# Designing a minibinder against a Hyphomonas TonB domain

A tryptophan, lying just beyond a short helix, is the landmark of this site on the TonB C-terminal domain-containing protein from Hyphomonas sp. Nearby, a target strand carries two phenylalanines. An 82-residue minibinder meets this surface with its second helix and second strand. All structures and binding effects here are computed estimates, and none has been tested in the laboratory.

Target sequence: MLRQTPATVVVIFIVDENGRVQDPKVQRTTNPSFDRSALAAIKQWKFEPAKVQGRSVSSRLRQSFSFENNT

Starting binder: QRYDYFRHTDRIRRADGGGVVSVTFTFEDDPSRSPEELERVRELARERARERGREVTSDEEFFDVALDAFGEAMEQVREEAR

This is the structural model for those sequences.
């Protein structure tokens, strides 16, 4: 009997100088059925813009999430 | 060059007893960040995900709830550190 666990989704995206998420993409996934949920959540997250010498700048971020379904 | 990776894993059992959702949040942060702030994020995210996750029975809905909890915890901790 085979069970599909775990699931891992890695999302990469840009946070612009206003803290808005740009161009979110799934970089790696072991279970594509969670990809839409990960992307939707990242689009709604609020991020603090990176700063260089007091100026807000865009930056690239990477987040990973895992799901395990044990029965 | 390697940065320290900060991992937070929380396990929340589904209401119907059919499985356990584990949400792992990885920070690829500069080592200069405060350890106390990162620990606080873990505590708040876990608490929020557990509280909200009691009401959902779908794996995808619970996954959404957990991700929202982490986003909110990070924002709250940043406000507290101010």
């Amino acid at each position: 009997m085979l069970r599909q666990t775990p699931a891992t989704v890695v999302v990469i995206f840009i946070v612009d100088e206003n803290g808005r998420v740009q161009d979110p993409k799934v970089q790696r996934t072991t279970n594509p059925s969670f990809d839409r949920s990960a992307l939707a959540a990242i689009k709604q997250w609020k991020f603090e813009p990176a700063k260089v010498q007091g100026r807000s700048v865009s930056s690239r971020l990477r987040q990973s999430f895992s799901f395990e379904n044990n029965t | 060059q390697r940065y320290d990776y900060f991992r937070h894993t929380d396990r929340i059992r589904r209401a119907d007893g059919g499985g356990v959702v584990s949400v792992t949040f990885t920070f690829e942060d500069d080592p200069s960040r405060s350890p106390e702030e990162l620990e606080r994020v873990r505590e708040l995210a876990r608490e929020r995900a557990r509280e909200r996750g009691r009401e959902v029975t779908s794996d995808e809905e619970f996954f959404d709830v957990a991700l929202d909890a982490f986003g909110e915890a990070m924002e709250q901790v940043r406000e507290e550190a101010r």

Each mutant is made from, and compared with, the current lead, initially the starting binder. Residues belong to the binder unless marked as the target's.

1. F62I changes a second-helix residue with no persistent target contact. The modelled interaction gets much stronger, and this becomes the current lead. I62 rests against target F67, V20 and S22 gain backbone hydrogen bonds to target N70 and E68, and R14 bonds to target N69. The smaller side chain probably lets the strands settle together.

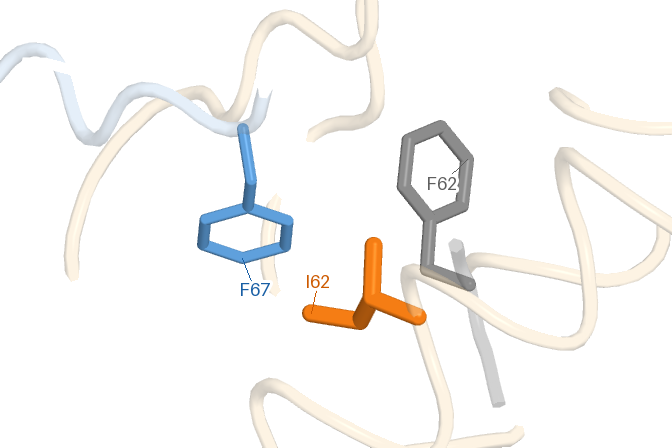
F62I beside target F67, with the old side chain gray, the new one orange and target residues blue. Here and below, any dashes link polar atoms that lie close in one sampled model; the text counts only contacts that most of the models share.

2. V23Q, F63L and G71M come together. Strand residue V23 touches target F67; on the helix, F63 nestles among target F34, S37, A38, F65 and F67, while G71 grazes target W45. The mutant is far less likely to bind, by the model, and cannot be placed reliably. Shrinking F63 or putting polar glutamine against a ring could each be responsible.

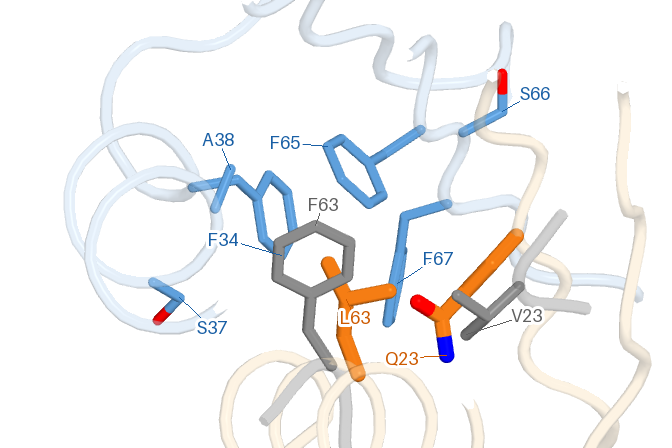
F63L and V23Q overlaid on the lead's pose, near target F34, F65 and F67.

3. V20P and F70N alter a strand residue backbone-bonded to target N70 and a helix residue lying against target W45. The result is far inferior by the score, with no dependable binding geometry. Proline lacks the amide hydrogen used in strand pairing, and asparagine covers tryptophan poorly, so either may contribute.

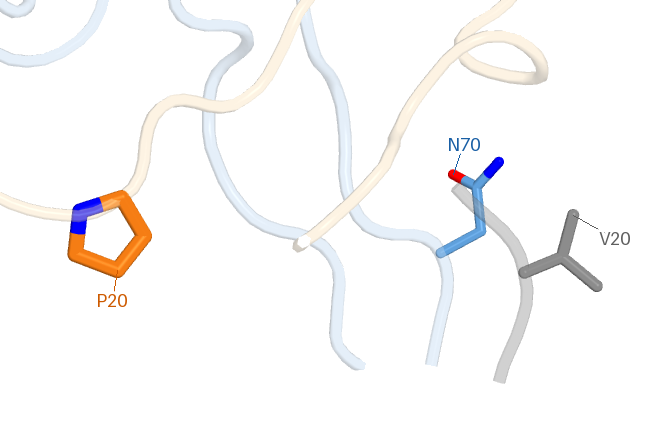
V20P overlaid on the lead's pose, beside target N70.

4. S32E lengthens a loop residue that only brushes target E48. Binding is more likely, by the model, and E32 is kept. It lies against target E48 and A50, while D29 gains a hydrogen bond to the backbone of target R62. With another acid as its neighbour, reach is a likelier explanation than charge.

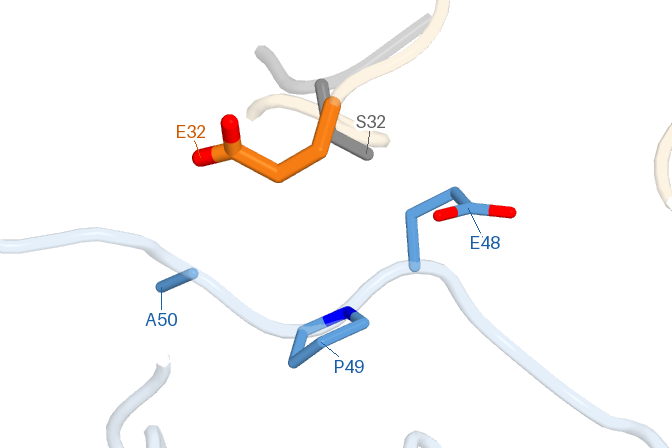
S32E with target E48, P49 and A50.

5. D10V, D29H and L67I are combined. First-strand D10 has no regular partner, and loop residue D29 contacts target L61 and R62. Helix residue L67 touches target S37, A41, W45 and F65. The modelled interaction gets much weaker. V10 and H29 make no lasting contact, I67 keeps all but target S37, and E32 and R33 leave target E48. The loosened loop is a plausible cause.

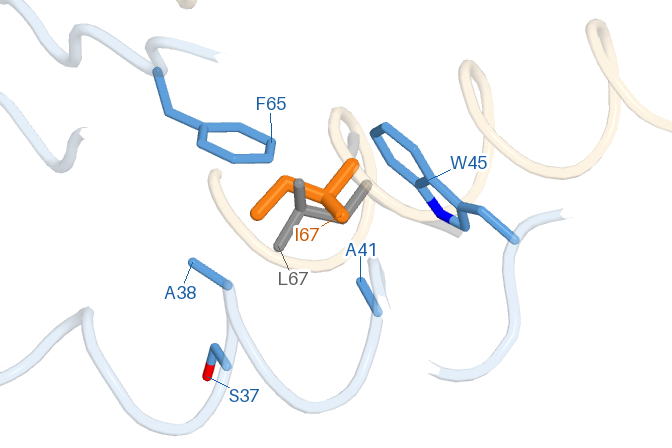
L67I among target S37, A41, W45 and F65.

6. F25V and D64R accompany L67I. Strand residue F25 touches target W45 and F65, helix residue D64 hydrogen-bonds to target S37, and L67 sits as before. This mutant is superior by the score and becomes the current lead. V25 retains target F65, I67 retains target A41, F65 and its backbone bond to target W45, and R64 stretches across target S37, A40 and A41. Bonds to target R62 and Q63 are lost. Arginine's long stem may compensate, but no substitution is isolated; L67I is evidently tolerable in this company.

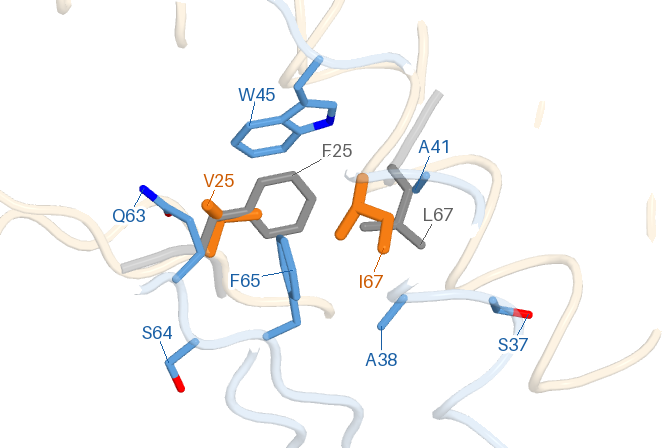
L67I and F25V near target A41, W45 and F65.

7. D59W, E60N and I62Y all fall on the second helix. D59 touches target F34 and F67, E60 meets target S33, F34 and S37, and I62 touches target F67. By the model, binding becomes far less likely. W59 adds target N69 and N60 keeps its neighbours, but Y62 scarcely reaches target F67, and R14, V21 and S22 lose contacts with target N69 or N70. The bulky rings may wedge the strands apart.

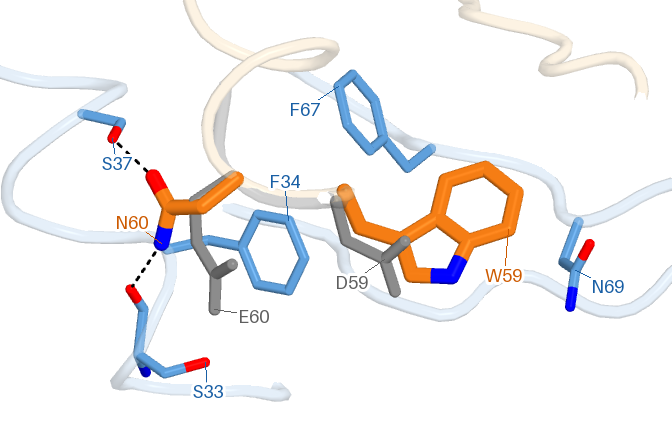
D59W and E60N near target S33, F34, S37, F67 and N69.

8. F63Y, R64F and M74F change helix residues facing the target's phenylalanines, its helix and its W45, respectively. The score rates this mutant far inferior, and its placement is uncertain. A buried hydroxyl at 63 could be costly, as could rigid rings replacing flexible chains.

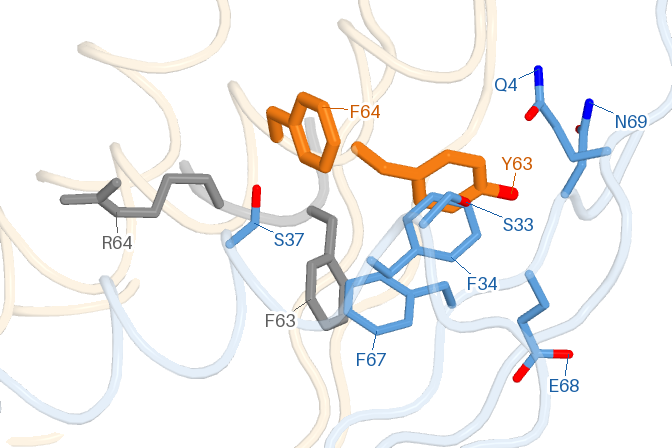
F63Y and R64F overlaid on the lead's pose, near target F34, S37 and F67.

9. G19M adds a side chain to a loop glycine that skims target T71. The modelled interaction weakens, although M19 now leans on target T71 and F63 reaches target V9. The contacts do not explain this; perhaps the turn needs glycine's flexibility.

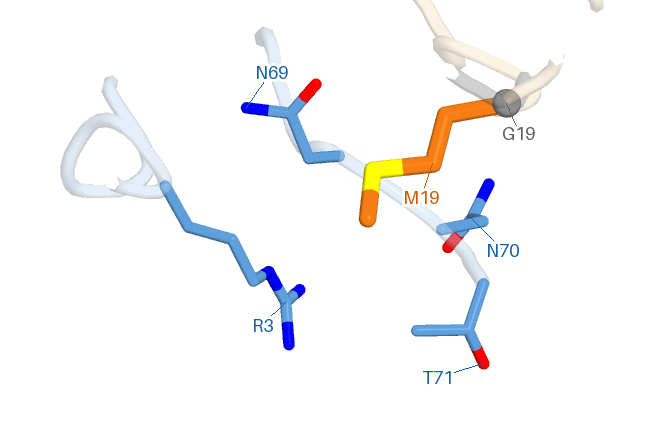
G19M near target R3, N69, N70 and T71.

10. T24F, E60S and R64L are next. T24 pairs its backbone with target S66, while E60 and R64 line the target's helix. The mutant is much less likely to bind, by the model, and no convincing complex emerges. Shorter side chains may leave that helix uncovered, or the new ring may disturb the strand.

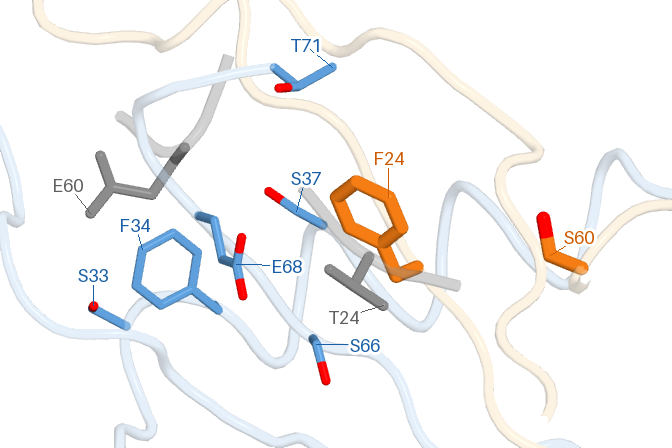
T24F and E60S overlaid on the lead's pose, near target S33, F34, S37 and S66.

11. V20H and R33F replace the backbone partner of target N70 and a loop residue without a stable contact. The modelled interaction strengthens, and both are carried forward. H20 preserves the pairing, and F33 still has no partner. R14 and G18 now meet target R3, despite the like charges of the arginines, while V21, V23 and E60 shed contacts. Any benefit seems indirect and cannot be assigned to either substitution.

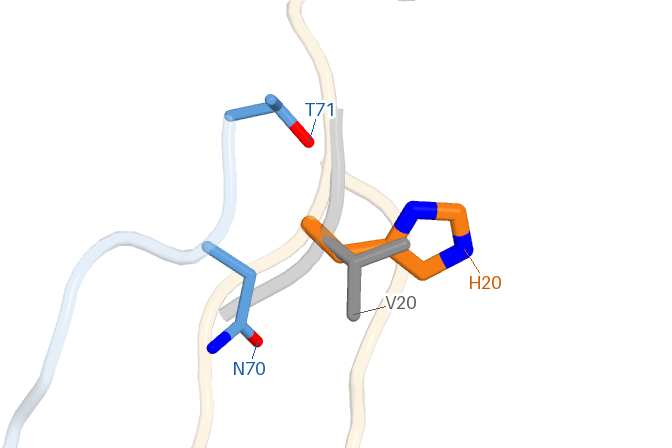
V20H beside target N70 and T71.

12. T26H changes a strand residue whose backbone bonds to target Q63 and S64. The score is about level, so T26 stays. H26 keeps these bonds and also rests on target S64, suggesting that the backbone does the work.

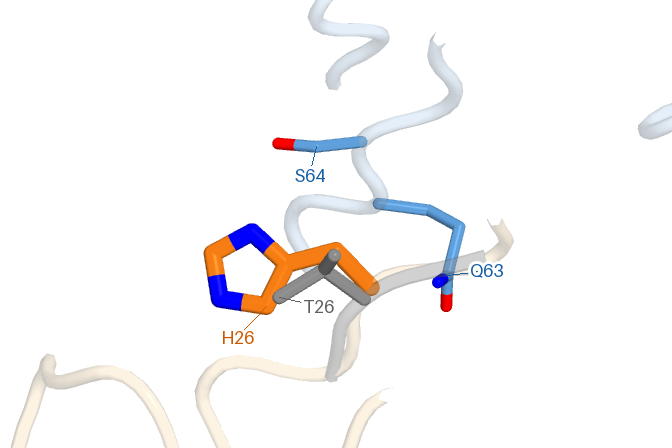
T26H with target Q63 and S64.

13. V21L, D59S and R64I are made together. Strand residue V21 touches target F67, D59 contacts target Q4 and F67, and R64 spans target S37, A40 and A41. The modelled interaction is far weaker. L21 adds target N69, but S59 touches only target F34, I64 reaches only target S37, and R14 and G18 release target R3. Reduced coverage probably outweighs the gain.

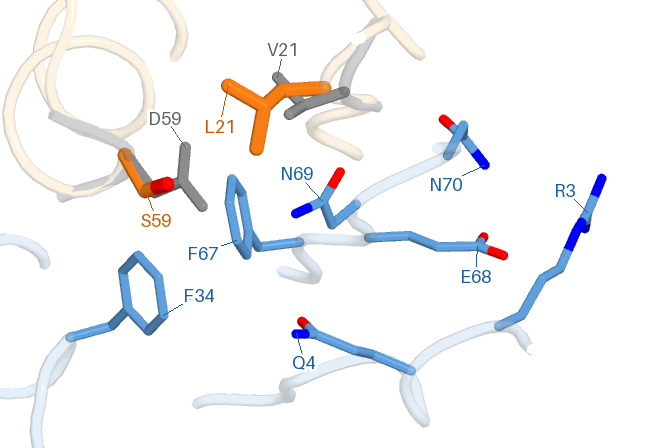
D59S and V21L near target Q4, F34, F67 and N69.

14. T24S removes a methyl group from the backbone partner of target S66. Binding is about equally likely, by the model, and the current lead stands. S24 pairs the same way, so the methyl appears dispensable.

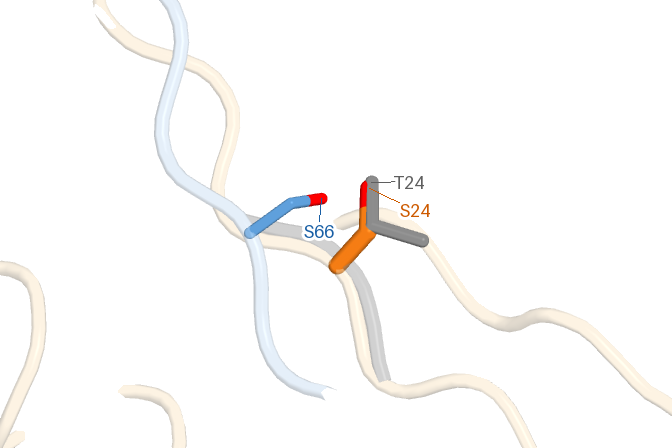
T24S beside target S66.

15. D68Q neutralises a helix residue just within reach of target A41 and Q44. The modelled interaction hardly changes, and D68 remains. Q68 also grazes target W45 but stays peripheral, and gains by V25 and F63 may offset losses by F63 and R64.

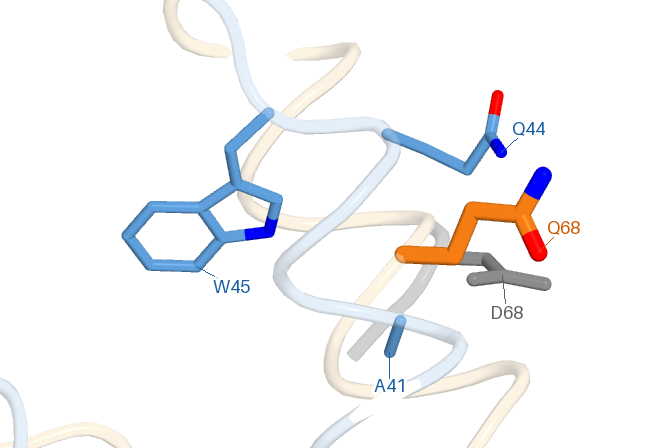
D68Q near target A41, Q44 and W45.

16. E32R reverses the charge of a loop residue that now only skirts target E48. The score is essentially unchanged, and E32 stays. R32 lies against target E48 without forming a salt bridge, again suggesting that charge matters little here.

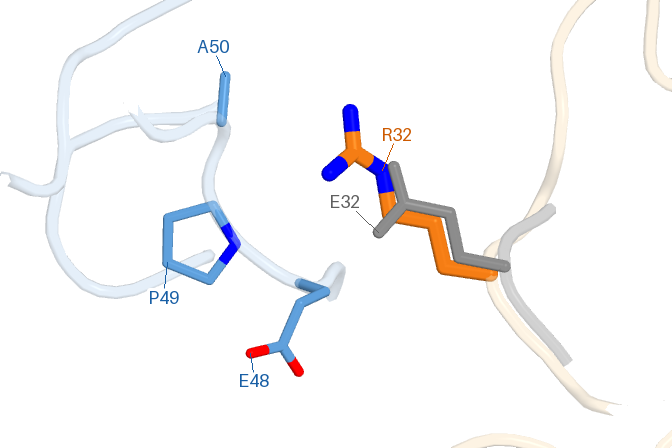
E32R with target E48, P49 and A50.

17. V25L enlarges a strand residue resting on target F65. The model finds binding about as likely as before, so V25 is retained. L25 also reaches target W45, and D16 forms a salt bridge with target R3. Either aliphatic side chain seems adequate.

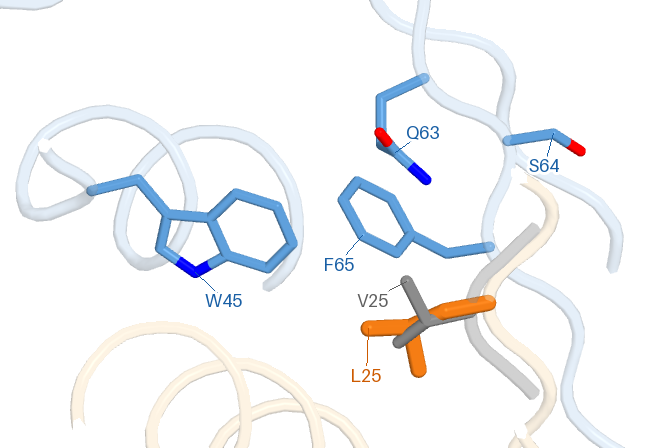
V25L near target W45 and F65.

18. R11V shortens a first-strand residue with only a glancing contact to target N70. The modelled interaction holds steady, and the current lead is kept. V11 is just as marginal, which probably explains the indifference.

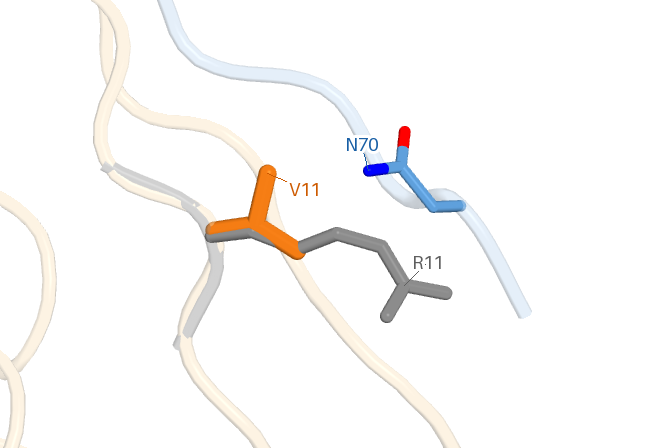
R11V beside target N70.

19. D16Y replaces a loop residue touching target M1. The mutant is inferior by the score and is set aside. Y16 finds no regular partner, and R14 loses target R3 and N69. A displaced loop probably costs more than new contacts by V23 and D29 return.

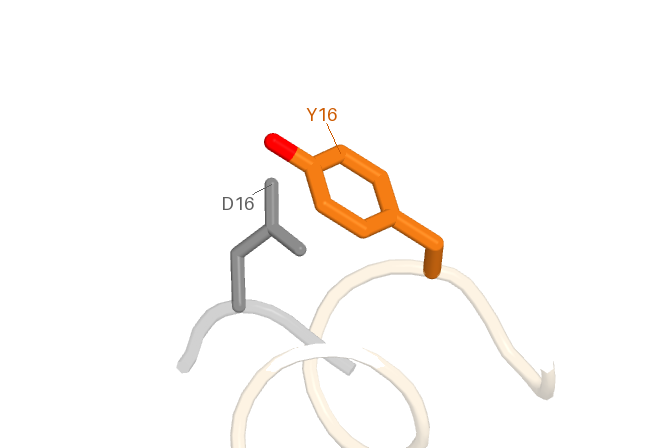
D16Y with the previous binder overlaid on the new pose, and no target residue near enough to show.

The best design is mutant 11, carrying V20H, F25V, S32E, R33F, F62I, D64R and L67I. It is far more likely to bind than the starting binder, by the model, and its predicted interface is confident.

Final binder: QRYDYFRHTDRIRRADGGGHVSVTVTFEDDPEFSPEELERVRELARERARERGREVTSDEEIFRVAIDAFGEAMEQVREEAR

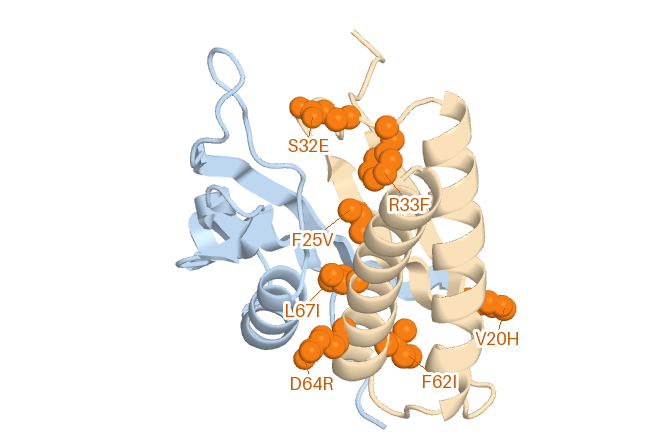
The final complex, with the target pale blue, the binder pale orange and substituted side chains as orange spheres.

The predictions favor a binder strand whose backbone, at positions 20, 22, 24 and 26, pairs with target N70, E68, S66 and S64. Beside it they favor a hydrophobic face: F63 among target F34, F65 and F67, aliphatic residues at 21 and 25, and F27, I67, F70 and M74 around target W45. Isoleucine is preferred to phenylalanine at 62, although its direct contact does not persist in the final model.

At the rim, the favored design has long side chains at 32 and 64, acids at 59 and 60 near target Q4, and salt bridges from E28, E75 and R78 to target R62, K46 and E48. The predictions argue against methionine at 19 and tyrosine at 16. More tentatively, since these come from combined substitutions, they discourage proline in the paired strand, polar groups in the hydrophobic face and bulky rings at 59 and 62.